# Reading an antibody interface on a trigger factor domain

The target, from a Parcubacteria group trigger factor C-terminal domain-containing protein: MSQKEVIQQFVDELIKQASLDDLPGELLDEQKKNLLAEVERRLGLAVARHLEGEDLDELSRLLETEDIETETLLEFFRSKVANFDELVKETLTKFATEFLQSFPAEIKV

The starting antibody Fv: VH: EVQLQQSGVELVRAGSSVKMSCKASGYTFTLYFMNWVKQRPGQGLEWIGYNYPRNGNTAYNEKFKGKTTLTVDKSSSTAYMQLRSLTSEDSAVYFCARLFMIPVLNGFDYWGQGTTLTVSS VL: DIQMTQIPSSLSASLGDRVSISCRASQDIDDYLNWYQQKPDGTIKLLIYFADKLQSGVPSRFSGSGSGTDYSLTISNLEQEDIATYFCQQLYSDTSTFGGGTKLEIK

In silico complex, binder last:
Amino acid sequence: MSQKEVIQQFVDELIKQASLDDLPGELLDEQKKNLLAEVERRLGLAVARHLEGEDLDELSRLLETEDIETETLLEFFRSKVANFDELVKETLTKFATEFLQSFPAEIKV
Amino acid sequence: EVQLQQSGVELVRAGSSVKMSCKASGYTFTLYFMNWVKQRPGQGLEWIGYNYPRNGNTAYNEKFKGKTTLTVDKSSSTAYMQLRSLTSEDSAVYFCARLFMIPVLNGFDYWGQGTTLTVSS
Amino acid sequence: DIQMTQIPSSLSASLGDRVSISCRASQDIDDYLNWYQQKPDGTIKLLIYFADKLQSGVPSRFSGSGSGTDYSLTISNLEQEDIATYFCQQLYSDTSTFGGGTKLEIK
């Protein structure tokens, strides 16, 4: 089980909760890609708040690496944050809450 | 300070109905499924069903469909379970437990203290 | 319904031991597997979610592992407070199910 796969599954579940899973395939794929990128950005910001100077320098070097894989970056984050799973959970919970506030709940009548 | 406060002990006669409550506080009620779980004395856990306050959906374990009715009152952040046609097999502790709307991030992370139901003949 | 088979049904161990509890699903549940602890007073708490994620406030001596149909809970350095019954649960299907439980005793 990879951390990238967990984040992908989170995005899929979020799309279902927003009732966006009926989009045409190309639009759905684009929406998933955009959400994944935003989730990764939010996680990076959350992790950066927990890093000291030399760890930030290492993060900068990794971000300068051409075509760095998401899984490599996530493994770095996990290695530097003692409670990474909790940080991920808190970040994604907040993201989901904010995202779904833009999508009113369906009314069953 | 998430809390699920369940209603008190119930002693009822066979054939009657009972309605118990689970009052939620300390979190956004509409972002969590409210689940109900049965535990007979000395036995394991059995899932009954849920309400999803965000959209009003319910789901039931097939075993409980004719036995139970699950409802919510969003204005009071309270979930209810009604059991009907009570028999001695319904004597158990009943728990409520919340589940975040995105299940990959969580399990049943907060449980009520349980409501003990005793059905007398 | 997805059947959850939990082994052993009871377990006796010494303080400081490392113990493992097995949970097998009747089909692939895609890591939607949780572990719960029920203390003798009846209170229930989440230990592990999504197969191997440690719940906040749970000691690191608890760990989860497995995938597909086979999952395990491991308790290292067993303590007196770990006297409890342990349950696995799947959240893969719309009808959630629990394992039969494992009662842990300290000799």
């Amino acid at each position: 089980m990879s951390q990238k796969e967990v984040i992908q599954q989170f995005v899929d579940e979020l799309i279902k909760q927003a009732s966006l899973d009926d989009l045409p395939g190309e639009l759905l794929d684009e929406q998933k890609k955009n959400l994944l990128a935003e989730v990764e950005r939010r996680l990076g910001l959350a992790v950066a708040r927990h890093l000291e100077g030399e760890d930030l320098d290492e993060l900068s070097r990794l971000l300068e690496t051409e075509d760095i894989e998401t899984e490599t970056l996530l493994e770095f984050f996990r290695s530097k944050v003692a409670n990474f799973d909790e940080l991920v959970k808190e970040t994604l919970t907040k993201f989901a809450t904010e995202f779904l506030q833009s999508f009113p709940a369906e009314i069953k009548v | 300070e998430v809390q699920l406060q369940q209603s008190g002990v119930e002693l009822v006669r066979a054939g009657s109905s009972v309605k118990m409550s689970c009052k939620a506080s300390g979190y956004t009620f509409t972002l969590y499924f409210m689940n109900w779980v049965k535990q007979r004395p000395g036995q394991g856990l059995e899932w009954i069903g849920y309400n999803y306050p965000r959209n009003g959906n319910t789901a039931y374990n097939e075993k409980f469909k004719g036995k139970t009715t699950l409802t919510v009152d969003k204005s009071s952040s309270t979930a209810y379970m009604q059991l009907r046609s009570l028999t001695s097999e319904d004597s158990a502790v009943y728990f409520c437990a919340r589940l975040f709307m995105i299940p990959v991030l969580n399990g049943f992370d907060y449980w009520g203290q349980g409501t003990t139901l005793t059905v007398s003949s | 319904d997805i059947q959850m088979t939990q082994i052993p049904s009871s377990l006796s161990a010494s303080l400081g031991d490392r113990v493992s509890i097995s949970c097998r699903a009747s089909q692939d549940i895609d890591d939607y597997l949780n572990w719960y602890q029920q203390k003798p007073d009846g209170t229930i708490k989440l230990l592990i979610y999504f197969a191997d994620k440690l719940q906040s406030g749970v000691p690191s001596r608890f760990s989860g592992s497995g995938s597909g149909t086979d999952y395990s809970l491991t308790i290292s350095n067993l303590e007196q407070e770990d006297i409890a019954t342990y349950f696995c649960q799947q959240l893969y299907s719309d009808t959630s199910t629990f394992g039969g439980g494992t009662k842990l005793e300290i000799k």

The site is mostly helical. The antibody's CDR-H3 loop lies against target Phe10, Leu14, Leu92 and Ala96, with polar Glu13 and Gln17 alongside. The light chain reaches target Met1, Val6 and Gln9, and a charged edge at Asp85, Glu86 and Lys89.

All structures and binding effects here come from prediction, not measurement. Numbering runs sequentially along each chain. Each trial mutates the current lead, the best design so far, and is compared with it.

## The rim and the central loop

Light-chain Lys53 rests against target Asp85, close to the like charge of Arg78. How does the Lys53Ser variant bind compared with the starting design?

Prediction: more weakly, with no reliable pose. Serine removes the possible repulsion but is probably too short to reach Asp85.

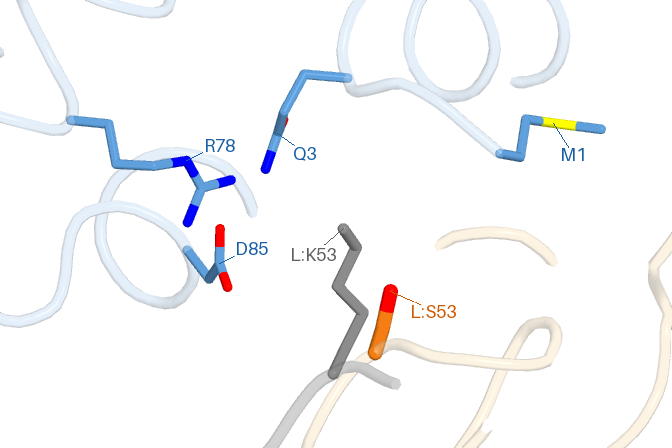
Light-chain Lys53Ser near target Arg78 and Asp85, with the old side chain gray, the new one orange and target residues blue. Only one of the repeated predictions is pictured each time, with dashes for its possible hydrogen bonds; only those that persist from model to model count as bonds in the text.

Heavy-chain Leu31 packs against target Thr97, while light-chain Tyr49, a framework residue, grazes Asp85 and Lys89. Does Leu31Arg + Tyr49Asn leave binding unchanged?

Prediction: no, binding goes down. The model cannot place this variant confidently. Both mutations trade nonpolar surface for polar groups, and either could be responsible.

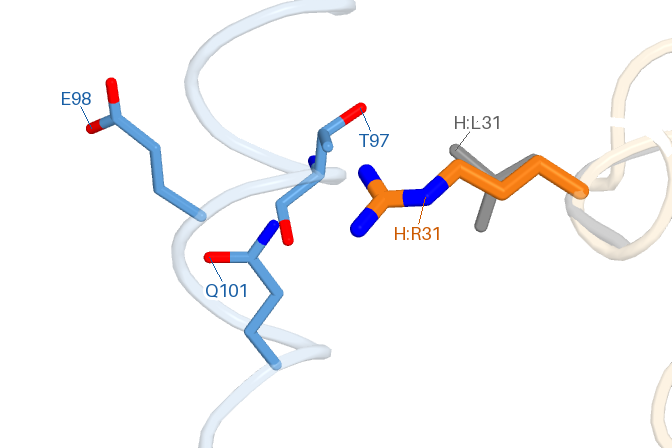
Heavy-chain Leu31Arg, overlaid on the lead's pose, near target Thr97 and Gln101.

Heavy-chain Ile102 contacts target Phe10, Glu13 and Leu14, and heavy-chain Leu105 contacts Phe10 and Leu92. In which direction does Ile102Val + Leu105Tyr push binding?

Prediction: downward, and the pose is uncertain. Shrinking one side chain while enlarging the other may spoil the fit around Phe10.

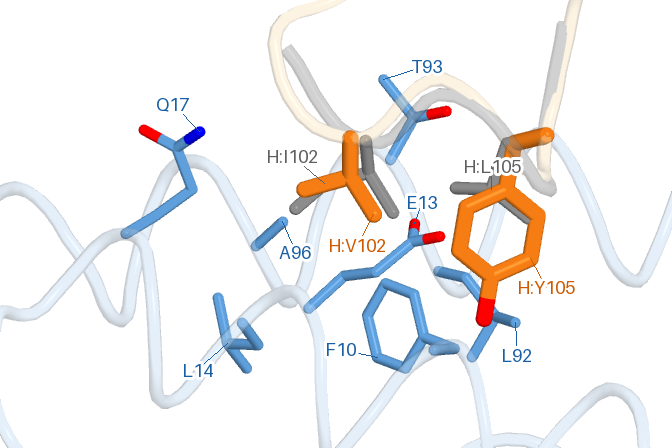
Heavy-chain Ile102Val + Leu105Tyr, overlaid on the lead's pose, near target Phe10, Leu14 and Leu92.

Light-chain Phe50 covers target Met1 and Val6. Is a variant that changes it along with the leucine beside Phe10, heavy-chain Leu105Tyr + light-chain Phe50Ile, the better binder?

Prediction: no, it is worse, with no dependable pose. Tyrosine at 105 is common to this setback and the previous one, which makes it a suspect without isolating it.

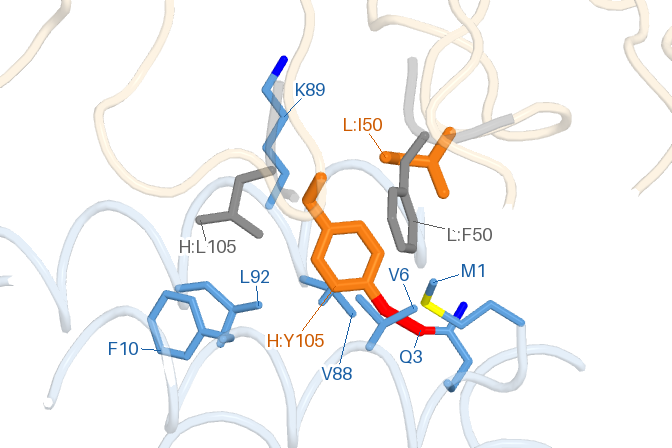
Heavy-chain Leu105Tyr + light-chain Phe50Ile near target Met1, Val6, Phe10 and Leu92.

Heavy-chain Met101 lies against target Gln17, Ala96 and Leu100. How does the Met101Phe variant compare?

Prediction: it binds more weakly. There is no trustworthy pose to inspect, but a broad, rigid ring may not fit where methionine does.

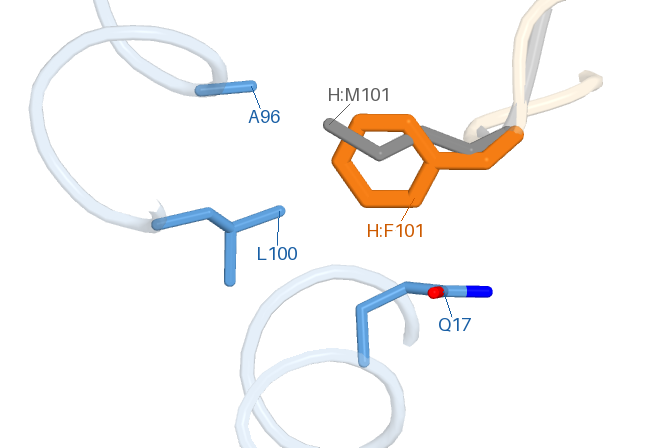
Heavy-chain Met101Phe, overlaid on the lead's pose, near target Gln17, Ala96 and Leu100.

Back at light-chain Lys53, between target Asp85 and Arg78, does Lys53Arg leave binding unchanged?

Prediction: no, it falls, and the placement is uncertain. Since serine also loses, lysine's slender reach may matter more than charge alone. The starting design remains the current lead.

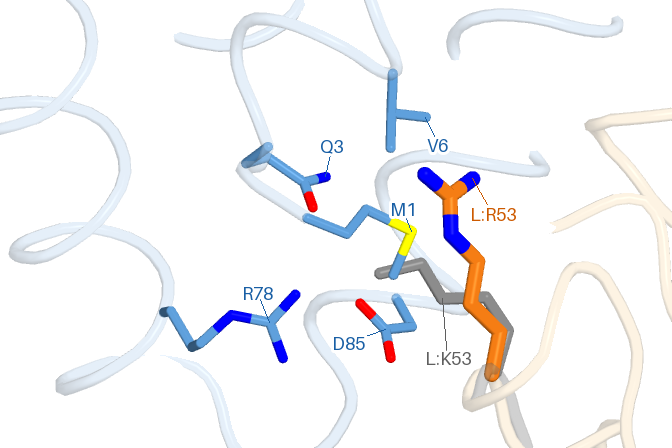
Light-chain Lys53Arg, overlaid on the lead's pose, near target Arg78 and Asp85.

## Beside Gln17 and Glu13

Heavy-chain Phe33, in CDR-H1, only brushes target Gln17, and heavy-chain Pro103 only brushes Glu13. In which direction does Phe33Tyr + Pro103Arg push binding?

Prediction: sharply upward, and this variant becomes the current lead. Tyr33 hydrogen-bonds to Gln17, and the backbone of Arg103 to Glu13. Light-chain Tyr32 gains packing against Glu13, while light-chain Lys53 slips off Asp85. The chemistry is plausible: tyrosine adds a hydroxyl to the existing ring, and replacing proline frees a backbone NH. Neither mutation is tested alone, so the credit belongs to the pair.

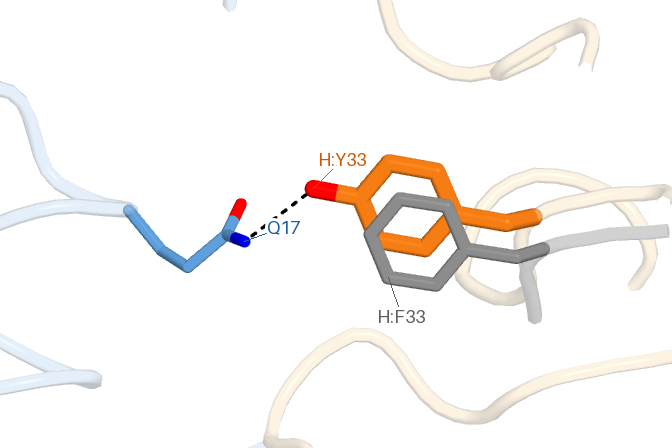
Heavy-chain Phe33Tyr beside target Gln17.

## The patch at Phe10 and Leu92

Heavy-chain Leu105 still sits against target Phe10 and Leu92. Is the Leu105Thr variant the better binder?

Prediction: no, it is much worse, with no convincing pose. Threonine is shorter and brings a hydroxyl, a likely mismatch for two hydrocarbon neighbors.

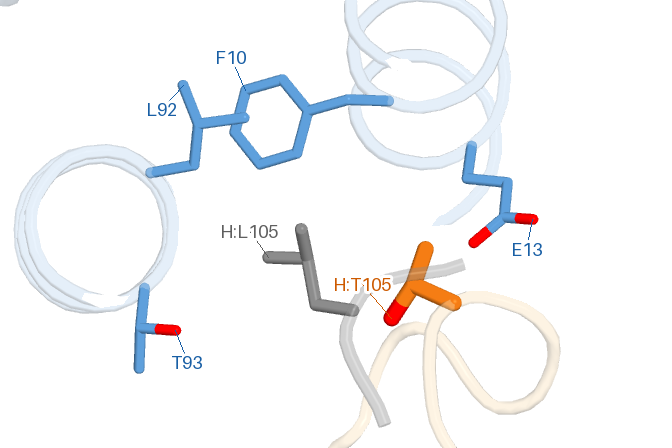
Heavy-chain Leu105Thr, overlaid on the lead's pose, near target Phe10 and Leu92.

Heavy-chain Phe100 packs against target Thr93 and Ala96, next to the patch Leu105 covers. How does heavy-chain Phe100His + Leu105Pro compare with the current lead?

Prediction: it binds far more weakly and cannot be placed reliably. Histidine is more polar than phenylalanine, and proline constrains the loop. Either could hurt.

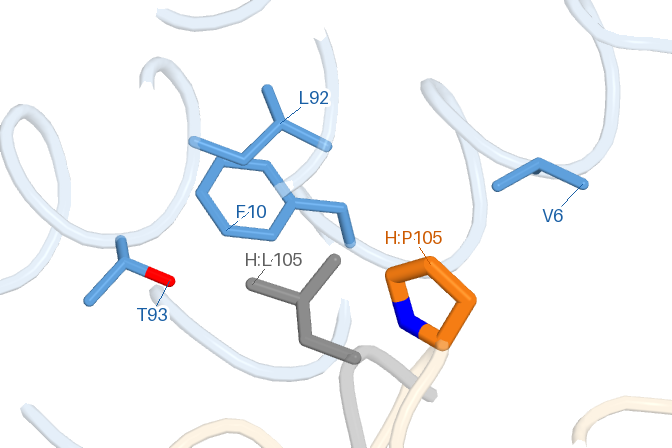
Heavy-chain Leu105Pro near target Phe10 and Leu92.

Does heavy-chain Leu105Gly, which removes the side chain facing Phe10 and Leu92, leave binding unchanged?

Prediction: no, it drops steeply, and the pose is unresolved. Every replacement tried here appears in a losing variant, suggesting that the patch needs leucine's size and shape as well as its nonpolar character.

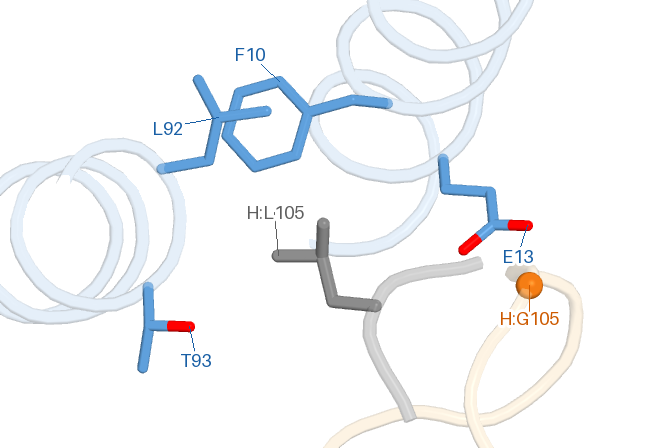
Heavy-chain Leu105Gly, overlaid on the lead's pose, near target Phe10 and Leu92.

## The light-chain tyrosines

Light-chain Tyr32, in CDR-L1, packs against target Glu13 and hydrogen-bonds to it. In which direction does Tyr32Val push binding?

Prediction: strongly downward, leaving no credible pose. Valine has neither the reach nor the hydroxyl, so it probably gives up both interactions.

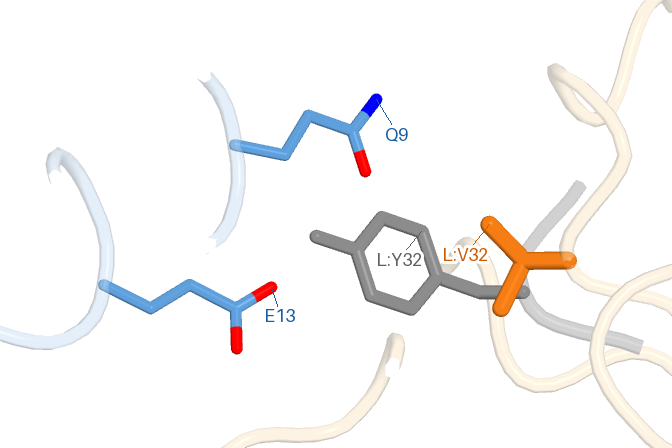
Light-chain Tyr32Val near target Gln9 and Glu13.

In the current lead, light-chain Tyr49 packs against target Lys89. Is the Tyr49Leu variant the better binder?

Prediction: no, it is far worse. Leucine hardly reaches Lys89, and light-chain Asp31 loses its contact with target Met1. A flat ring likely makes a better resting surface for lysine's long side chain, which also fits the earlier loss involving asparagine.

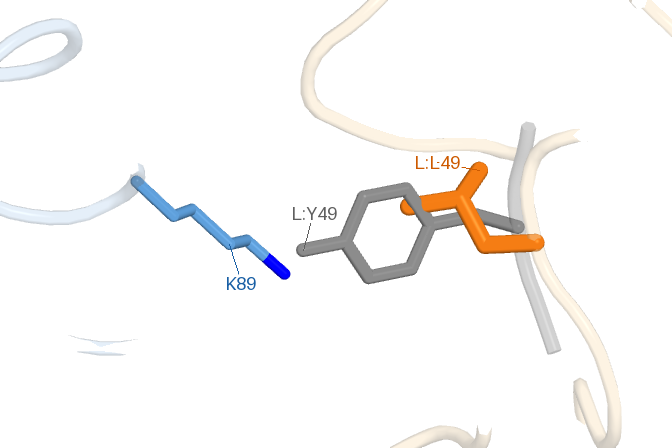
Light-chain Tyr49Leu beside target Lys89.

## Along the Phe10 helix

Heavy-chain Val104 nestles against target Gln9, Phe10 and Glu13, its backbone hydrogen-bonded to Glu13. How does the Val104Tyr variant compare?

Prediction: it binds much more weakly. Tyrosine packs against Val6, Gln9 and Phe10 and hydrogen-bonds to the backbone of Val6 and Phe10. Heavy-chain Arg54 also gains contact with target Leu100, and light-chain Lys53 with Asp85.

But position 104 loses Glu13, heavy-chain Tyr33 and Met101 lose their hydrogen bonds to Gln17, and heavy-chain Ile102 leaves Leu14. The ring seems to shift the loop, making new contacts at the expense of more valuable ones.

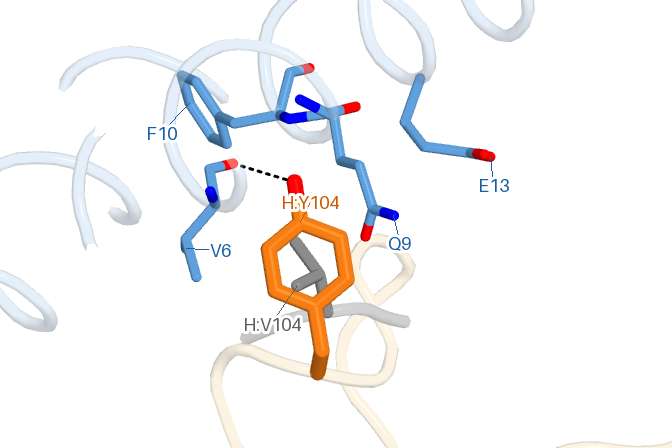
Heavy-chain Val104Tyr near target Val6, Gln9, Phe10 and Glu13.

Heavy-chain Ile102 touches target Phe10, Glu13 and Leu14, while light-chain Ser56 skims Glu86. Does Ile102Val + Ser56Pro leave binding unchanged?

Prediction: no, it falls a long way, without a secure pose. Valine at 102 has now appeared in two losing pairs, so its missing methyl group may matter, though proline could also be the cause.

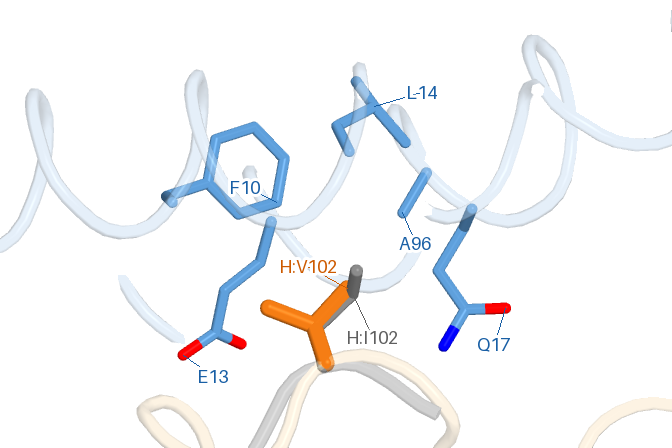
Heavy-chain Ile102Val, overlaid on the lead's pose, near target Phe10, Glu13 and Leu14.

## Around Lys89, Gln17 and CDR-L3

Light-chain Gln55, in CDR-L2, hydrogen-bonds to target Lys89. In which direction does Gln55Glu push binding?

Prediction: upward, and Glu55 joins the current lead. The hydrogen bond becomes a salt bridge, and light-chain Lys53 returns to Asp85. Glutamate has nearly glutamine's shape, so it probably adds attraction without disturbing the fit.

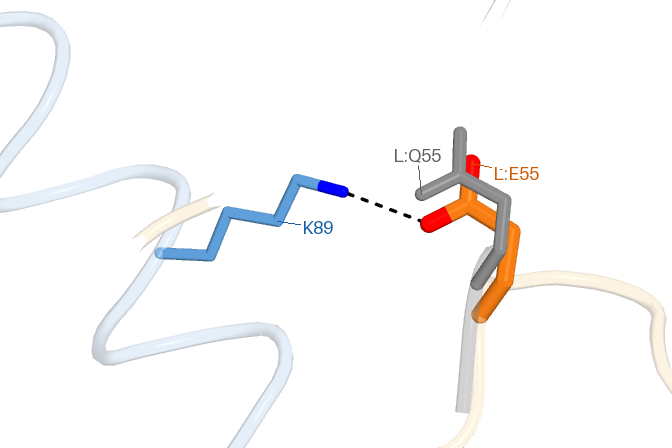
Light-chain Gln55Glu beside target Lys89.

Heavy-chain Met101 packs against target Gln17, Ala96 and Leu100, with a backbone hydrogen bond to Gln17. Is the Met101Val variant the better binder?

Prediction: yes, and it becomes the current lead. Valine keeps both interactions with Gln17 but gives up Ala96 and Leu100, while heavy-chain Leu31 picks up Leu100. The contacts alone do not explain the gain. Given the earlier result with phenylalanine, a compact residue may simply let the loop seat better.

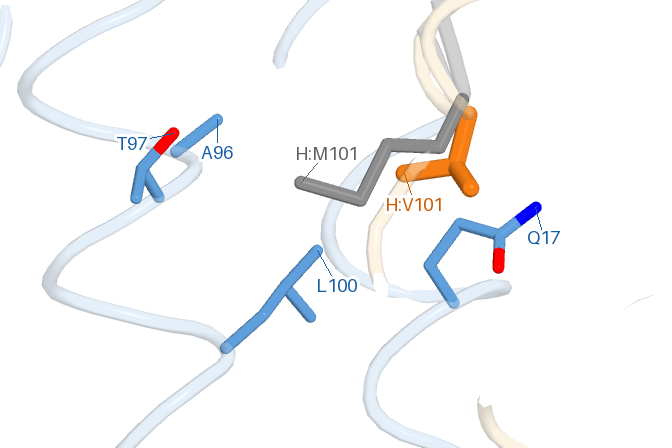
Heavy-chain Met101Val near target Gln17, Ala96 and Leu100.

Light-chain Ser93, in CDR-L3, has no lasting contact with the target. How does the Ser93Gly variant compare?

Prediction: it binds about as well as the current lead, which keeps its serine. Glycine makes no steady contact either, so there is probably little to gain or lose.

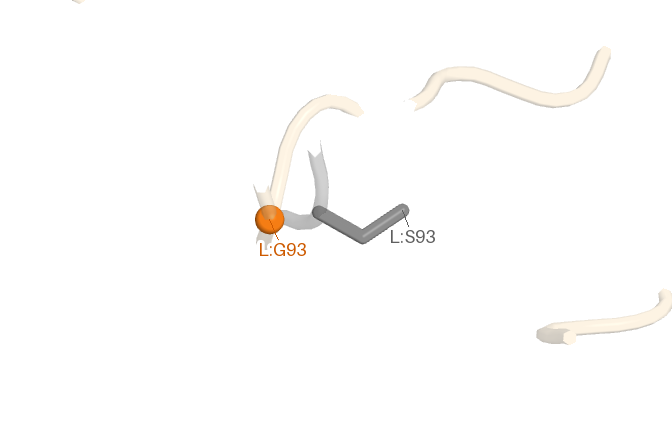
Light-chain Ser93Gly, with no target residue close enough to draw.

## What this target wants

The best design carries heavy-chain Phe33Tyr + Met101Val + Pro103Arg and light-chain Gln55Glu. It is predicted to bind far better than the starting design, with a confidently modelled interface.

Its sequence: VH: EVQLQQSGVELVRAGSSVKMSCKASGYTFTLYYMNWVKQRPGQGLEWIGYNYPRNGNTAYNEKFKGKTTLTVDKSSSTAYMQLRSLTSEDSAVYFCARLFVIRVLNGFDYWGQGTTLTVSS VL: DIQMTQIPSSLSASLGDRVSISCRASQDIDDYLNWYQQKPDGTIKLLIYFADKLESGVPSRFSGSGSGTDYSLTISNLEQEDIATYFCQQLYSDTSTFGGGTKLEIK

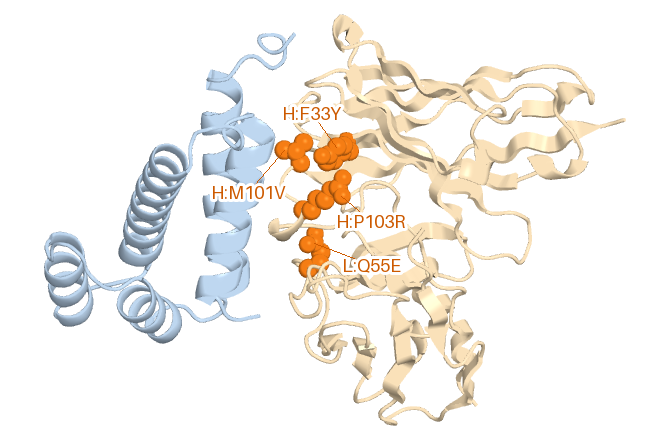
The final complex, with the target pale blue, the binder pale orange and the side chains that differ from the start as orange spheres.

The predictions favor closely fitted nonpolar side chains around target Phe10, Leu14 and Leu92: leucine at heavy-chain 105, compact valine at 104 and, on evidence from paired mutations only, isoleucine at 102. Valine also suits heavy-chain 101.

Around that core, they favor hydrogen-bond partners for target Gln17 and Glu13. Heavy-chain Tyr33 and Tyr52 and the backbone of Val101 serve Gln17, while light-chain Tyr32 and the backbone of heavy-chain Arg103 and Val104 serve Glu13. At the charged edge, target Lys89 is best met by a ring at light-chain 49 and a carboxylate at 55, with lysine kept at 53 beside Asp85.

They disfavor bulky rings at heavy-chain 101 and 104, a shorter side chain at 105, and small aliphatic replacements for light-chain Tyr32 and Tyr49. Above all, the predictions argue against adding contacts that pull CDR-H3 away from Glu13 and Gln17.